# Shaping a minibinder against the acetyltransferase YdaF

A methionine projects from a helix of the target, the putative ribosomal N-acetyltransferase YdaF from Pseudomonadota. Aromatic side chains of a 63-residue, three-helix minibinder gather around it, while other binder residues reach nearby loops. All structures and binding effects here come from computation, not measurement.

Target sequence: MTDTFPLVHAHRVVLRQLTHADAPRLLTIHSDPEVMRWFGADPIRQPEEAITLIDMFNARWSDPVPGVRWAIQRRSDGVLLGTCGLGRWNRSWHSAVTGYELARDAWGHGYMAEALGAALGWGWARMALNRVEAQIHPDNAASIRLVEKLGFVREGLLRQAGHWNGQYQDLLQYALLKADFARADLQRSDVR

Starting binder: MDSRERQRLAFKYFRRWMAYRELRRRGGSLSPAEAARERHAAFMYLFPWFGYSPAEIEELLRR

Here is the predicted structure of the unmutated complex.
Amino acid sequence: MTDTFPLVHAHRVVLRQLTHADAPRLLTIHSDPEVMRWFGADPIRQPEEAITLIDMFNARWSDPVPGVRWAIQRRSDGVLLGTCGLGRWNRSWHSAVTGYELARDAWGHGYMAEALGAALGWGWARMALNRVEAQIHPDNAASIRLVEKLGFVREGLLRQAGHWNGQYQDLLQYALLKADFARADLQRSDVR
Amino acid sequence: MDSRERQRLAFKYFRRWMAYRELRRRGGSLSPAEAARERHAAFMYLFPWFGYSPAEIEELLRR
């Protein structure tokens, strides 16, 4: 069962449980309109909202909501860079939906590829997943490149499937199968 | 409904749901009225925010 929050190690980051000590930094991240532009929720504005968001993310592990959402912490200085997770966990169909965001000052360094790759590796084994989905705004070129690098396949356009920042948003449906990740990971290992 | 108002309601009902869960942990059980309010808060959070079905929500509440 779920007795200890999963700690997942990657090269430059560690994936750990969010705590209320993260609230000031999380508020900075989740109040930034550029970060939230593609996230699928409206920016938060108050410290109390950051506390609530942390508790909402942690409820995905500590019951009652199945799933997991990690803080992404940089090893070199301990700074919270963002979060990533595997939610909407369908235990019968062995599927989940990934979501993530990264602080603006952390963009451009490959942190999310590293973090999400580690999270997916954990998810295949520990959540027994077969399929992970991502819904990505068509103009979010960075996220498209990220998921395609990790082996996600574009499955179609979901017209006006999201609603945030006062607007309906088209979303691209991407998905990754466990076998696709294993093949992509083998290729990455071979060319390193 | 405005996306910002939908988010505020999700935060509100999440907090209410967690409050009843804490009450249950401390006291061991809820009255029938309290259990009904917990169930309602769970539905108001999980269904619109995550799209969980009523059956899935009832299964989660049994835990």
């Amino acid at each position: 069962m779920t007795d200890t929050f999963p700690l997942v190690h990657a090269h430059r980051v560690v994936l750990r449980q969010l705590t209320h000590a993260d609230a000031p930094r999380l508020l900075t991240i989740h109040s930034d309109p550029e970060v939230m532009r593609w996230f699928g929720a409206d920016p938060i504005r108050q410290p109390e909202e950051a506390i609530t968001l942390i508790d909402m993310f942690n409820a995905r592990w500590s019951d009652p909501v199945p799933g997991v959402r990690w803080a992404i912490q940089r090893r070199s200085d301990g700074v919270l860079l963002g979060t990533c997770g595997l939610g909407r966990w369908n235990r019968s169909w062995h599927s989940a939906v990934t979501g993530y965001e990264l602080a603006r000052d952390a963009w451009g360094h490959g942190y999310m590829a590293e973090a999400l790759g580690a999270a997916l590796g954990w998810g295949w084994a520990r959540m027994a997943l077969n399929r992970v989905e991502a819904q990505i705004h068509p103009d979010n070129a960075a996220s498209i490149r990220l998921v395609e690098k990790l082996g996600f396949v574009r499955e179609g356009l979901l017209r006006q499937a999201g609603h945030w920042n006062g607007q309906y948003q088209d979303l691209l449906q991407y998905a990754l199968l466990k076998a696709d990740f294993a093949r992509a990971d083998l290729q990455r290992s071979d060319v390193r | 409904m405005d996306s910002r108002e939908r988010q505020r309601l999700a935060f509100k009902y999440f907090r209410r749901w967690m409050a009843y869960r804490e009450l249950r942990r401390r006291g061991g059980s809820l009255s029938p009225a309290e259990a009904a309010r917990e169930r309602h808060a769970a539905f108001m959070y999980l269904f619109p925010w995550f799209g969980y079905s009523p059956a899935e929500i009832e299964e989660l509440l049994r835990r």

Every mutation is in the binder, and each mutant is compared with its parent, the best design so far.

## The target helix and its neighbouring loops

Problem: Binder F11 lies against target I44, E49, T52 and M56, while binder L46 grazes target V65. Tighter or looser binding after F11I with L46I?

Solution: Much looser, by prediction. No reliable bound arrangement emerges, so there are no new contacts to interpret, and neither mutation can be blamed alone.

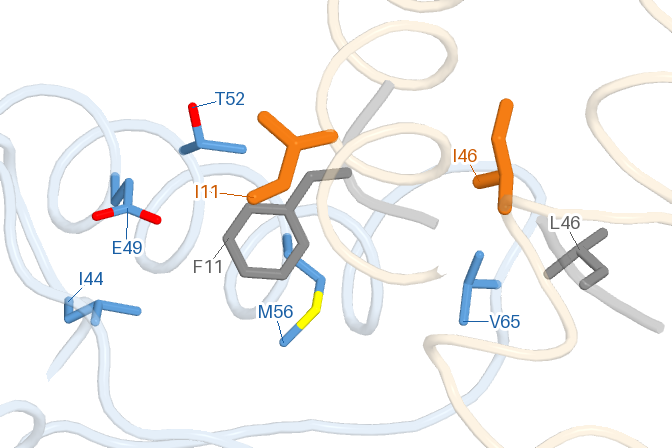
F11I and L46I are shown with target I44, E49, T52, M56 and V65, with old side chains gray, new ones orange and target residues blue. These views use one predicted model apiece and draw its polar contacts as dashes; only those that persist from model to model count as bonds in the text.

Problem: Binder F47 has no stable target contact. Binder F50 rests on target R60 and V65, and its backbone hydrogen-bonds to target R88. Is F47R with F50Y likely to strengthen binding?

Solution: Yes, a gain is predicted, and this mutant becomes the parent. Y50 stays against R60, adds a hydrogen bond to it and keeps the R88 bond, but leaves V65. Binder S3 loses its bond to the target G166 backbone. R47 finds no steady partner, so the tyrosine hydroxyl is a plausible contributor, although the pair does not isolate it.

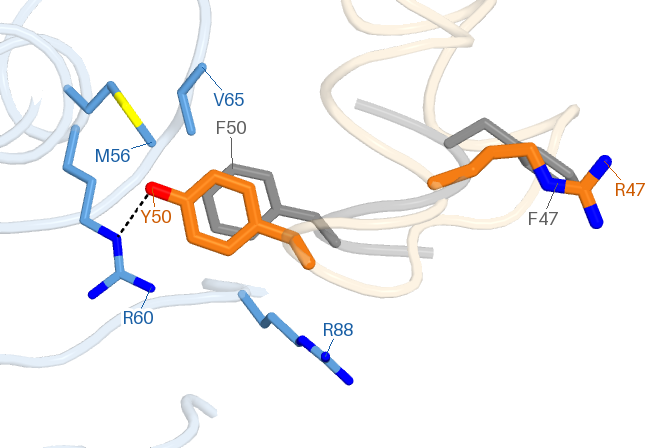
F50Y and F47R are shown with target M56, R60, V65 and R88.

Problem: Binder L46 only brushes target V65. What is the expected binding outcome of L46V?

Solution: Diminished binding is expected. V46 makes no lasting target contact, although binder M18 and Y50 gain packing on target P64 and V65, respectively. In this parent, the shorter side chain may fall short of the loop.

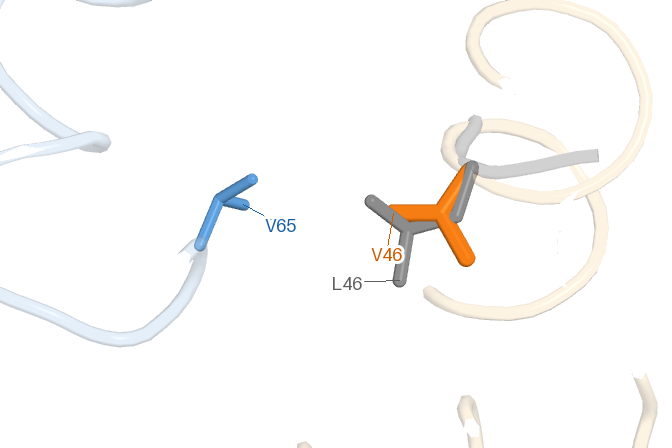
L46V is shown with target V65.

Problem: Binder F11 covers target I44, E49, T52 and M56. Does the F11H mutant bind less or more avidly than the parent?

Solution: Less avidly, as modelled. H11 keeps E49, T52 and M56 but loses I44, and binder R4 stops packing against target D42. A smaller, more polar ring probably suits this partly nonpolar patch less well.

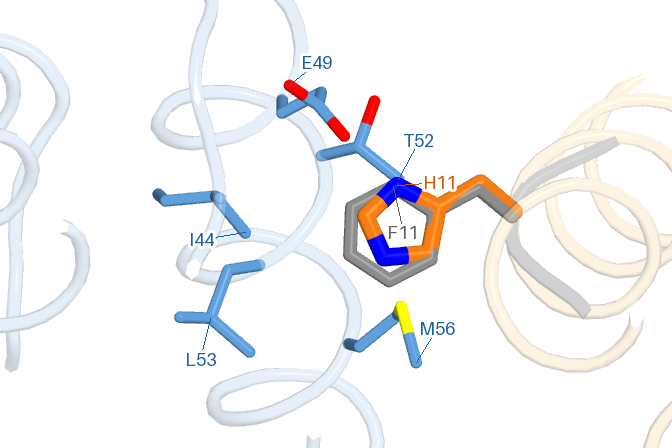
F11H is shown with target I44, E49, T52, L53 and M56.

Problem: Binder F14 sits against target D55, M56 and A59. Weaker or stronger: the binder with F14Y?

Solution: Far weaker, by prediction. Y14 retains D55 and M56 and hydrogen-bonds to the D55 backbone, but loses A59. The hydroxyl may displace the ring or be costly to strip of water, outweighing the new bond.

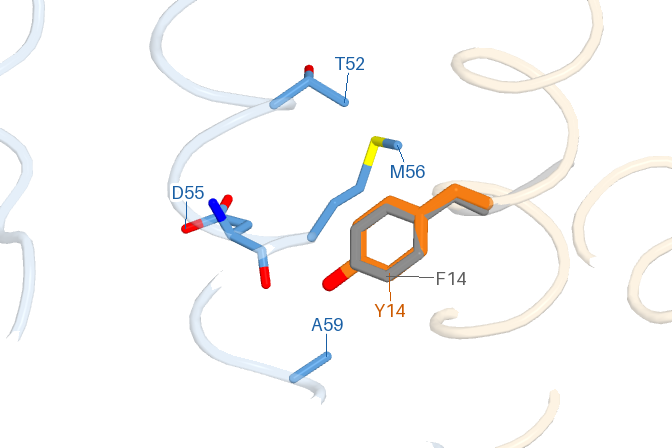
F14Y is shown with target T52, D55, M56 and A59.

Problem: Binder R15 packs and hydrogen-bonds with target T52 and forms a salt bridge with target D55. Binder Y50 packs and hydrogen-bonds with target R60, while its backbone bonds to target R88. Tighter or looser binding after R15T with Y50A?

Solution: Looser, as computed. T15 merely skims T52, and A50 keeps only the backbone bond, though binder S3 regains its bond to target G166. Both shortened side chains give up contacts, so either could be responsible.

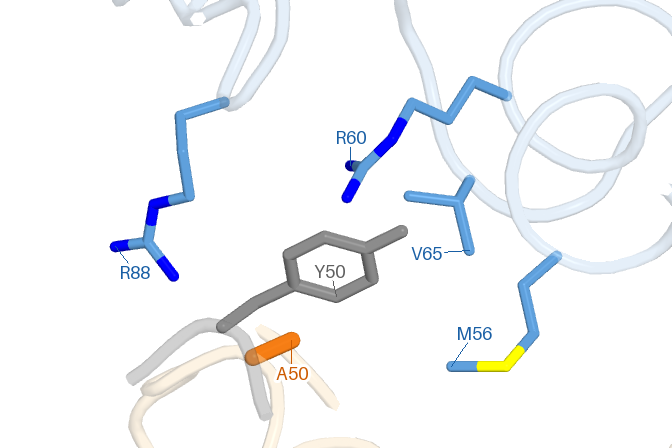
Y50A is shown with target M56, R60, V65 and R88.

## The D42 and W164 region and the interface rim

Problem: Binder S3, at the start of the first helix, hydrogen-bonds to target D42. Is S3R likely to strengthen binding?

Solution: No, it is predicted to weaken it. R3 forms a salt bridge with D42, packs against target D42 and W164, and hydrogen-bonds to target N165. These contacts do not explain the loss, though a long side chain may be awkward to accommodate here.

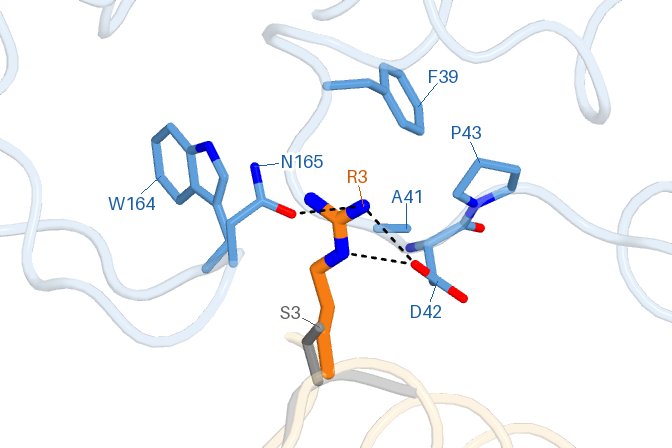
S3R is shown with target D42, W164 and N165.

Problem: Binder P48, in the second helix, has no persistent contact with the target. What is the expected binding outcome of P48Y?

Solution: Improved binding is expected, and P48Y is carried forward. Y48 has no steady target contact either. However, binder W49 gains target L53, binder Y50 shifts its packing from target R60 to V65, and binder W17 loses V65. Proline lacks the backbone NH that helices use for hydrogen bonding, so replacing it may let the helix settle differently.

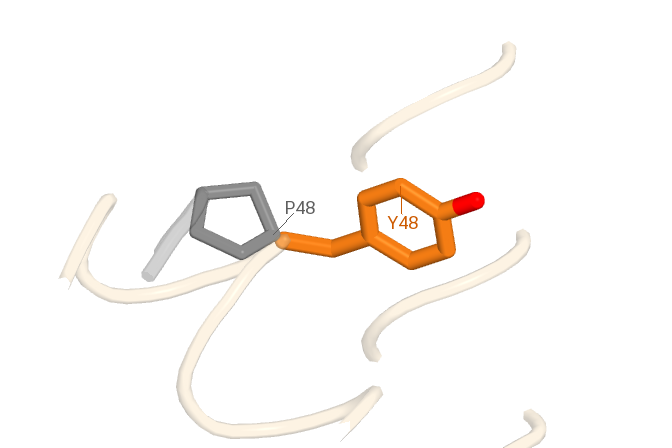
P48Y is shown, with no target residue close enough to draw.

Problem: Binder L60, in the third helix, leans on target P64. Does the L60M mutant bind less or more avidly than the parent?

Solution: About equally avidly, by prediction, so the parent stays. M60 lightly touches target P64 and V65, suggesting that this edge tolerates either nonpolar side chain.

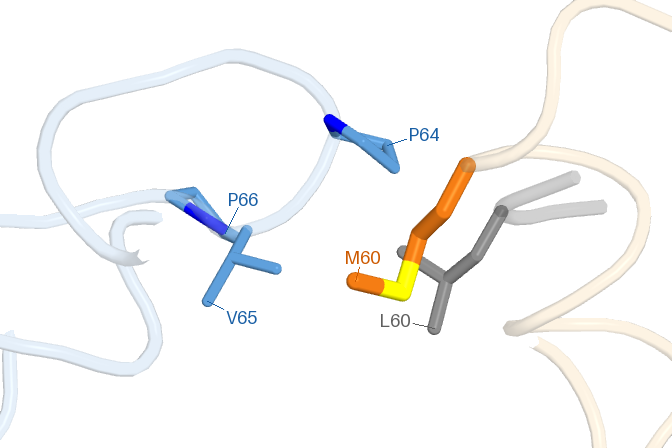
L60M is shown with target P64, V65 and P66.

Problem: Binder S3 now nestles against target H163 and W164 and hydrogen-bonds to target D42 and the N165 and G166 backbone. Binder Y45 rests on target M56. Weaker or stronger: the binder with S3I and Y45F?

Solution: Weaker, as modelled. F45 keeps M56, while I3 meets target G40, A41 and W164 without serine's hydrogen bonds. Binder R4 loses its bond to the target P43 backbone, although binder Y50 regains packing on target R60 and binder E56 gains a salt bridge with target R88. The lost bonds may matter, but the mutations are not separated.

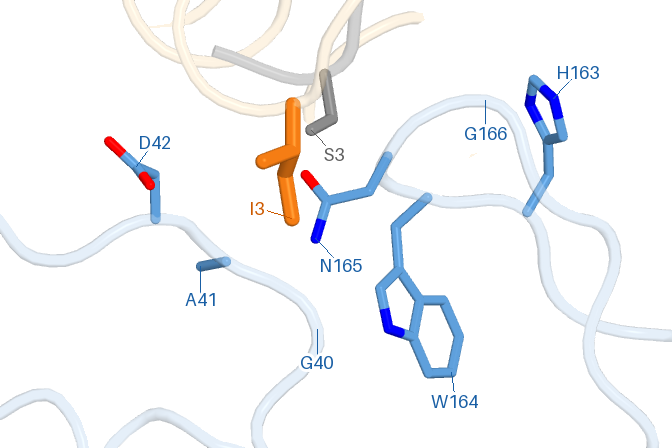
S3I is shown with target G40, A41, D42 and H163 through G166.

Problem: Binder S3 bonds to target D42, N165 and G166 and touches target H163 and W164. Tighter or looser binding after S3A alone?

Solution: Looser, by prediction. A3 keeps the packing but loses the hydrogen bonds. Alanine is serine without its hydroxyl, so that group probably does useful work here.

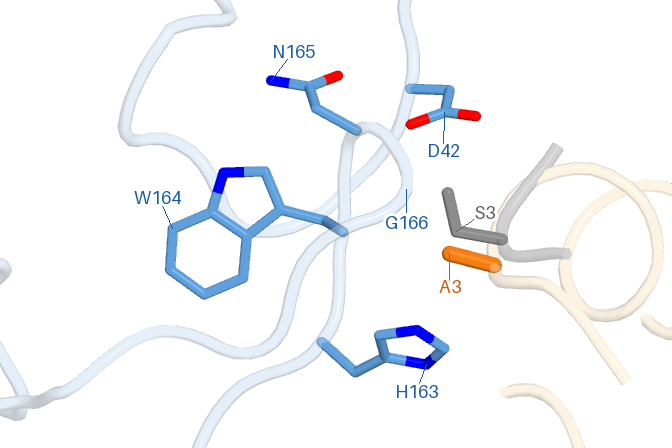
S3A is shown with target D42 and H163 through G166.

## The surface around I44 and R45

Problem: The ring of binder F11 spans target I44, E49, T52 and M56. Is F11S likely to strengthen binding?

Solution: No, weaker binding is predicted. S11 only grazes T52 and M56, and seems too small to cover the patch.

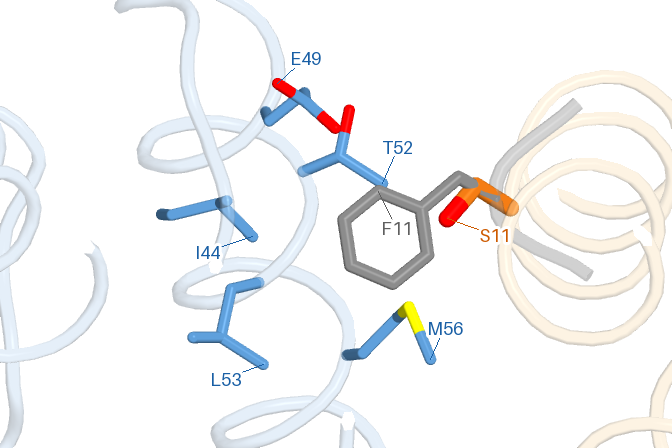
F11S is shown with target I44, E49, T52, L53 and M56.

Problem: The same patch under binder F11 includes an acidic target residue, E49. What is the expected binding outcome of F11R?

Solution: Greatly diminished binding is expected. R11 forms a salt bridge with E49 and lies along target E49 and T52, but abandons I44 and M56. Binder Q7 gains contact with target A41. The charge pair apparently cannot repay the lost nonpolar packing.

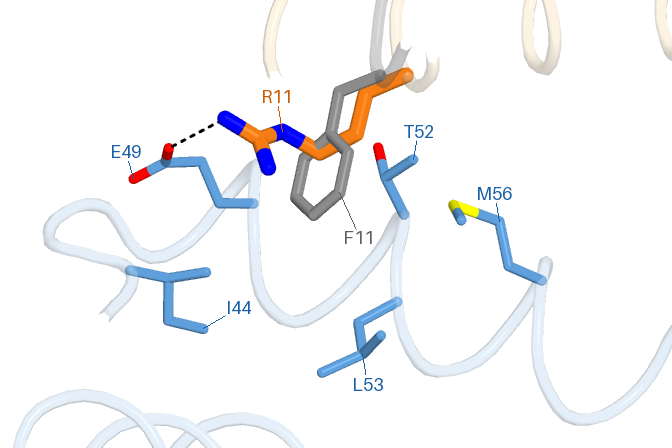
F11R is shown with target I44, E49, T52, L53 and M56.

Problem: Binder R4 hydrogen-bonds to the target P43 backbone and lies against target R45, another positive charge. Does the R4K mutant bind less or more avidly than the parent?

Solution: About equally avidly, as computed, and R4 stays. K4 loses the bond and the packing while remaining near R45, which suggests those contacts add little overall.

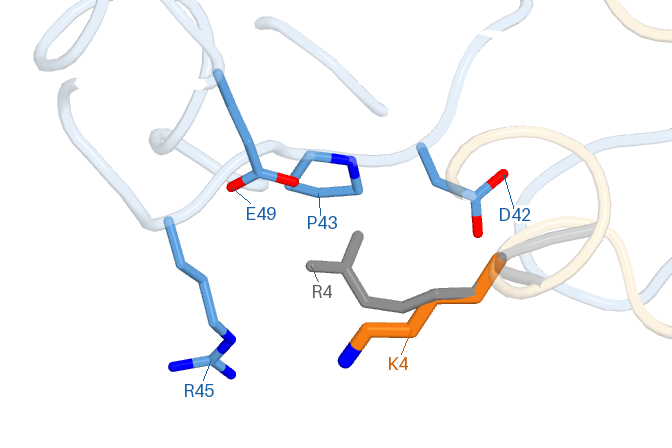
R4K is shown with target D42, P43, R45 and E49.

## The D63 loop, the helix face and the W164 region

Problem: Binder R63, the last residue of the chain, has no steady target partner. Weaker or stronger: the binder with R63H?

Solution: Neither, by prediction, so the parent is kept. H63 just brushes target D63, probably too lightly to matter.

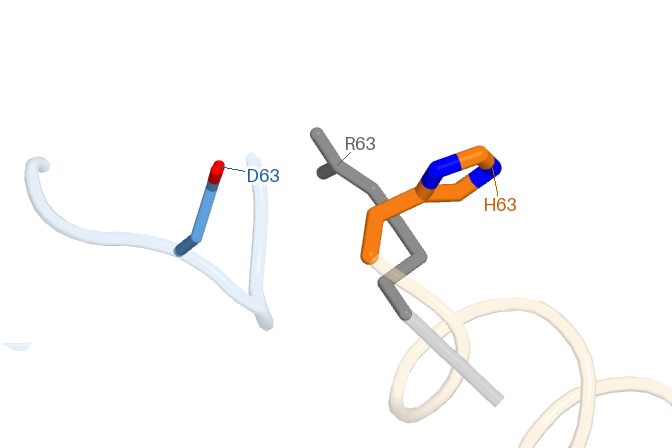
Binder R63H is shown with target D63.

Problem: Binder R15 packs and hydrogen-bonds with target T52, and binder L46 skims target P64 and V65. Tighter or looser binding after R15K with L46Q?

Solution: Looser, as modelled. K15 still touches T52 but loses the hydrogen bond, and polar Q46 makes no stable contact. Either loss could account for the decline.

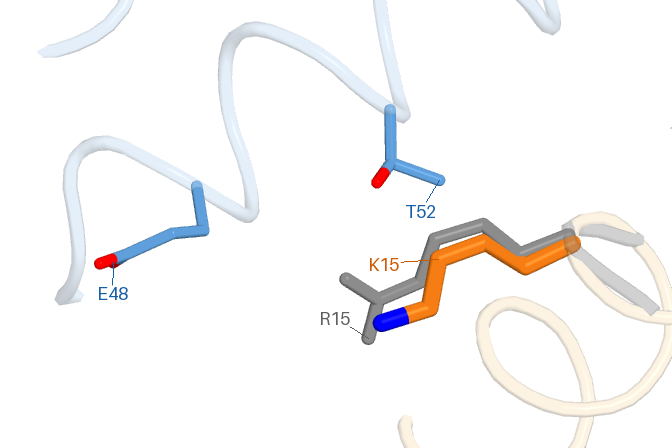
R15K is shown with target E48 and T52.

Problem: Binder S3 engages target D42 and H163 through G166, while binder F11 covers target I44, E49, T52 and M56. Is S3H with F11H likely to strengthen binding?

Solution: No, it is predicted to weaken it greatly. H3 touches target A41 and W164 without serine's bonds, and H11 again misses I44. Binder R6 loses its hydrogen bonds to target H163, while binder L60 gains target P66. F11H alone costs less in an earlier parent, so both mutations probably contribute.

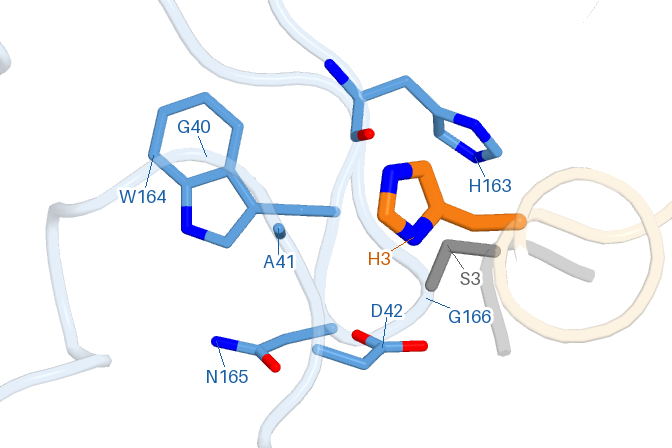
S3H is shown with target G40, A41, D42 and H163 through G166.

Problem: Binder L46 lightly touches target P64 and V65. What is the expected binding outcome of L46V in the current parent?

Solution: Improved binding is expected, and the mutation is kept. V46 sits against P64 and V65, binder Y45 packs against target D63, and binder Y45 and Y50 both hydrogen-bond to it. Binder F14 loses target A59, and Y50 gives up its bond to target R60. The earlier parent, in which L46V fares worse, differs only in having P48. Replacing that proline may position the helix so that compact valine fits the nonpolar loop residues.

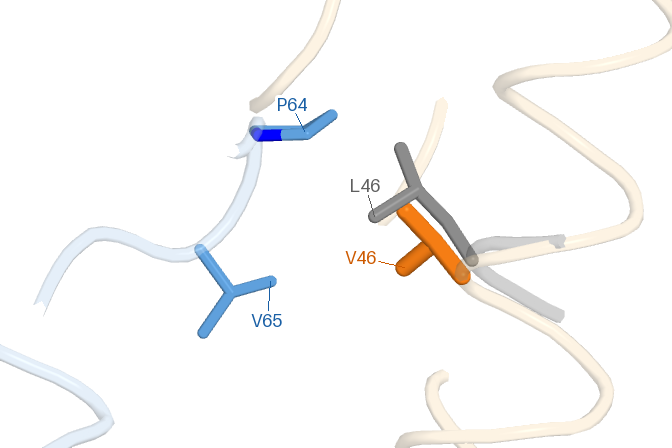
L46V is shown with target P64 and V65.

## The whole interface

The best design carries L46V, F47R, P48Y and F50Y, all in the second helix. It is predicted to bind far better than the starting design, with a confidently modelled interface.

Final binder: MDSRERQRLAFKYFRRWMAYRELRRRGGSLSPAEAARERHAAFMYVRYWYGYSPAEIEELLRR

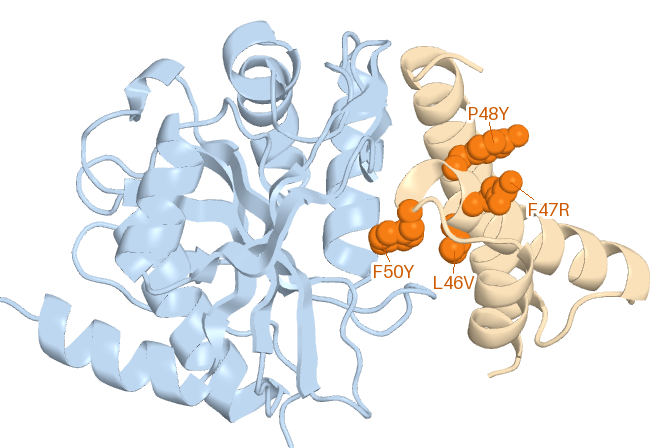
The final complex is shown with the target pale blue, the binder pale orange and side chains that differ from the start as orange spheres.

On the binder's first helix, the predictions favor a small hydrogen-bonding serine at position 3, between target D42 and H163 through G166. They favor phenylalanine at 11 and 14, against target M56 and its neighbours. Arginine at 15, bonded to target T52, also looks useful, although it is changed only in paired mutants.

On the second helix, the favored design places Y45 and W49 against target M56, with Y45 and Y50 bonding to target D63. Valine at 46 suits target P64 and V65 once tyrosine replaces proline at 48. Binder positions 4, 60 and 63 tolerate the replacements tried.

The predictions argue against adding bulk or removing the hydroxyl at binder position 3, placing polar or charged residues at 11, and adding a hydroxyl at 14, even where a new salt bridge or hydrogen bond appears.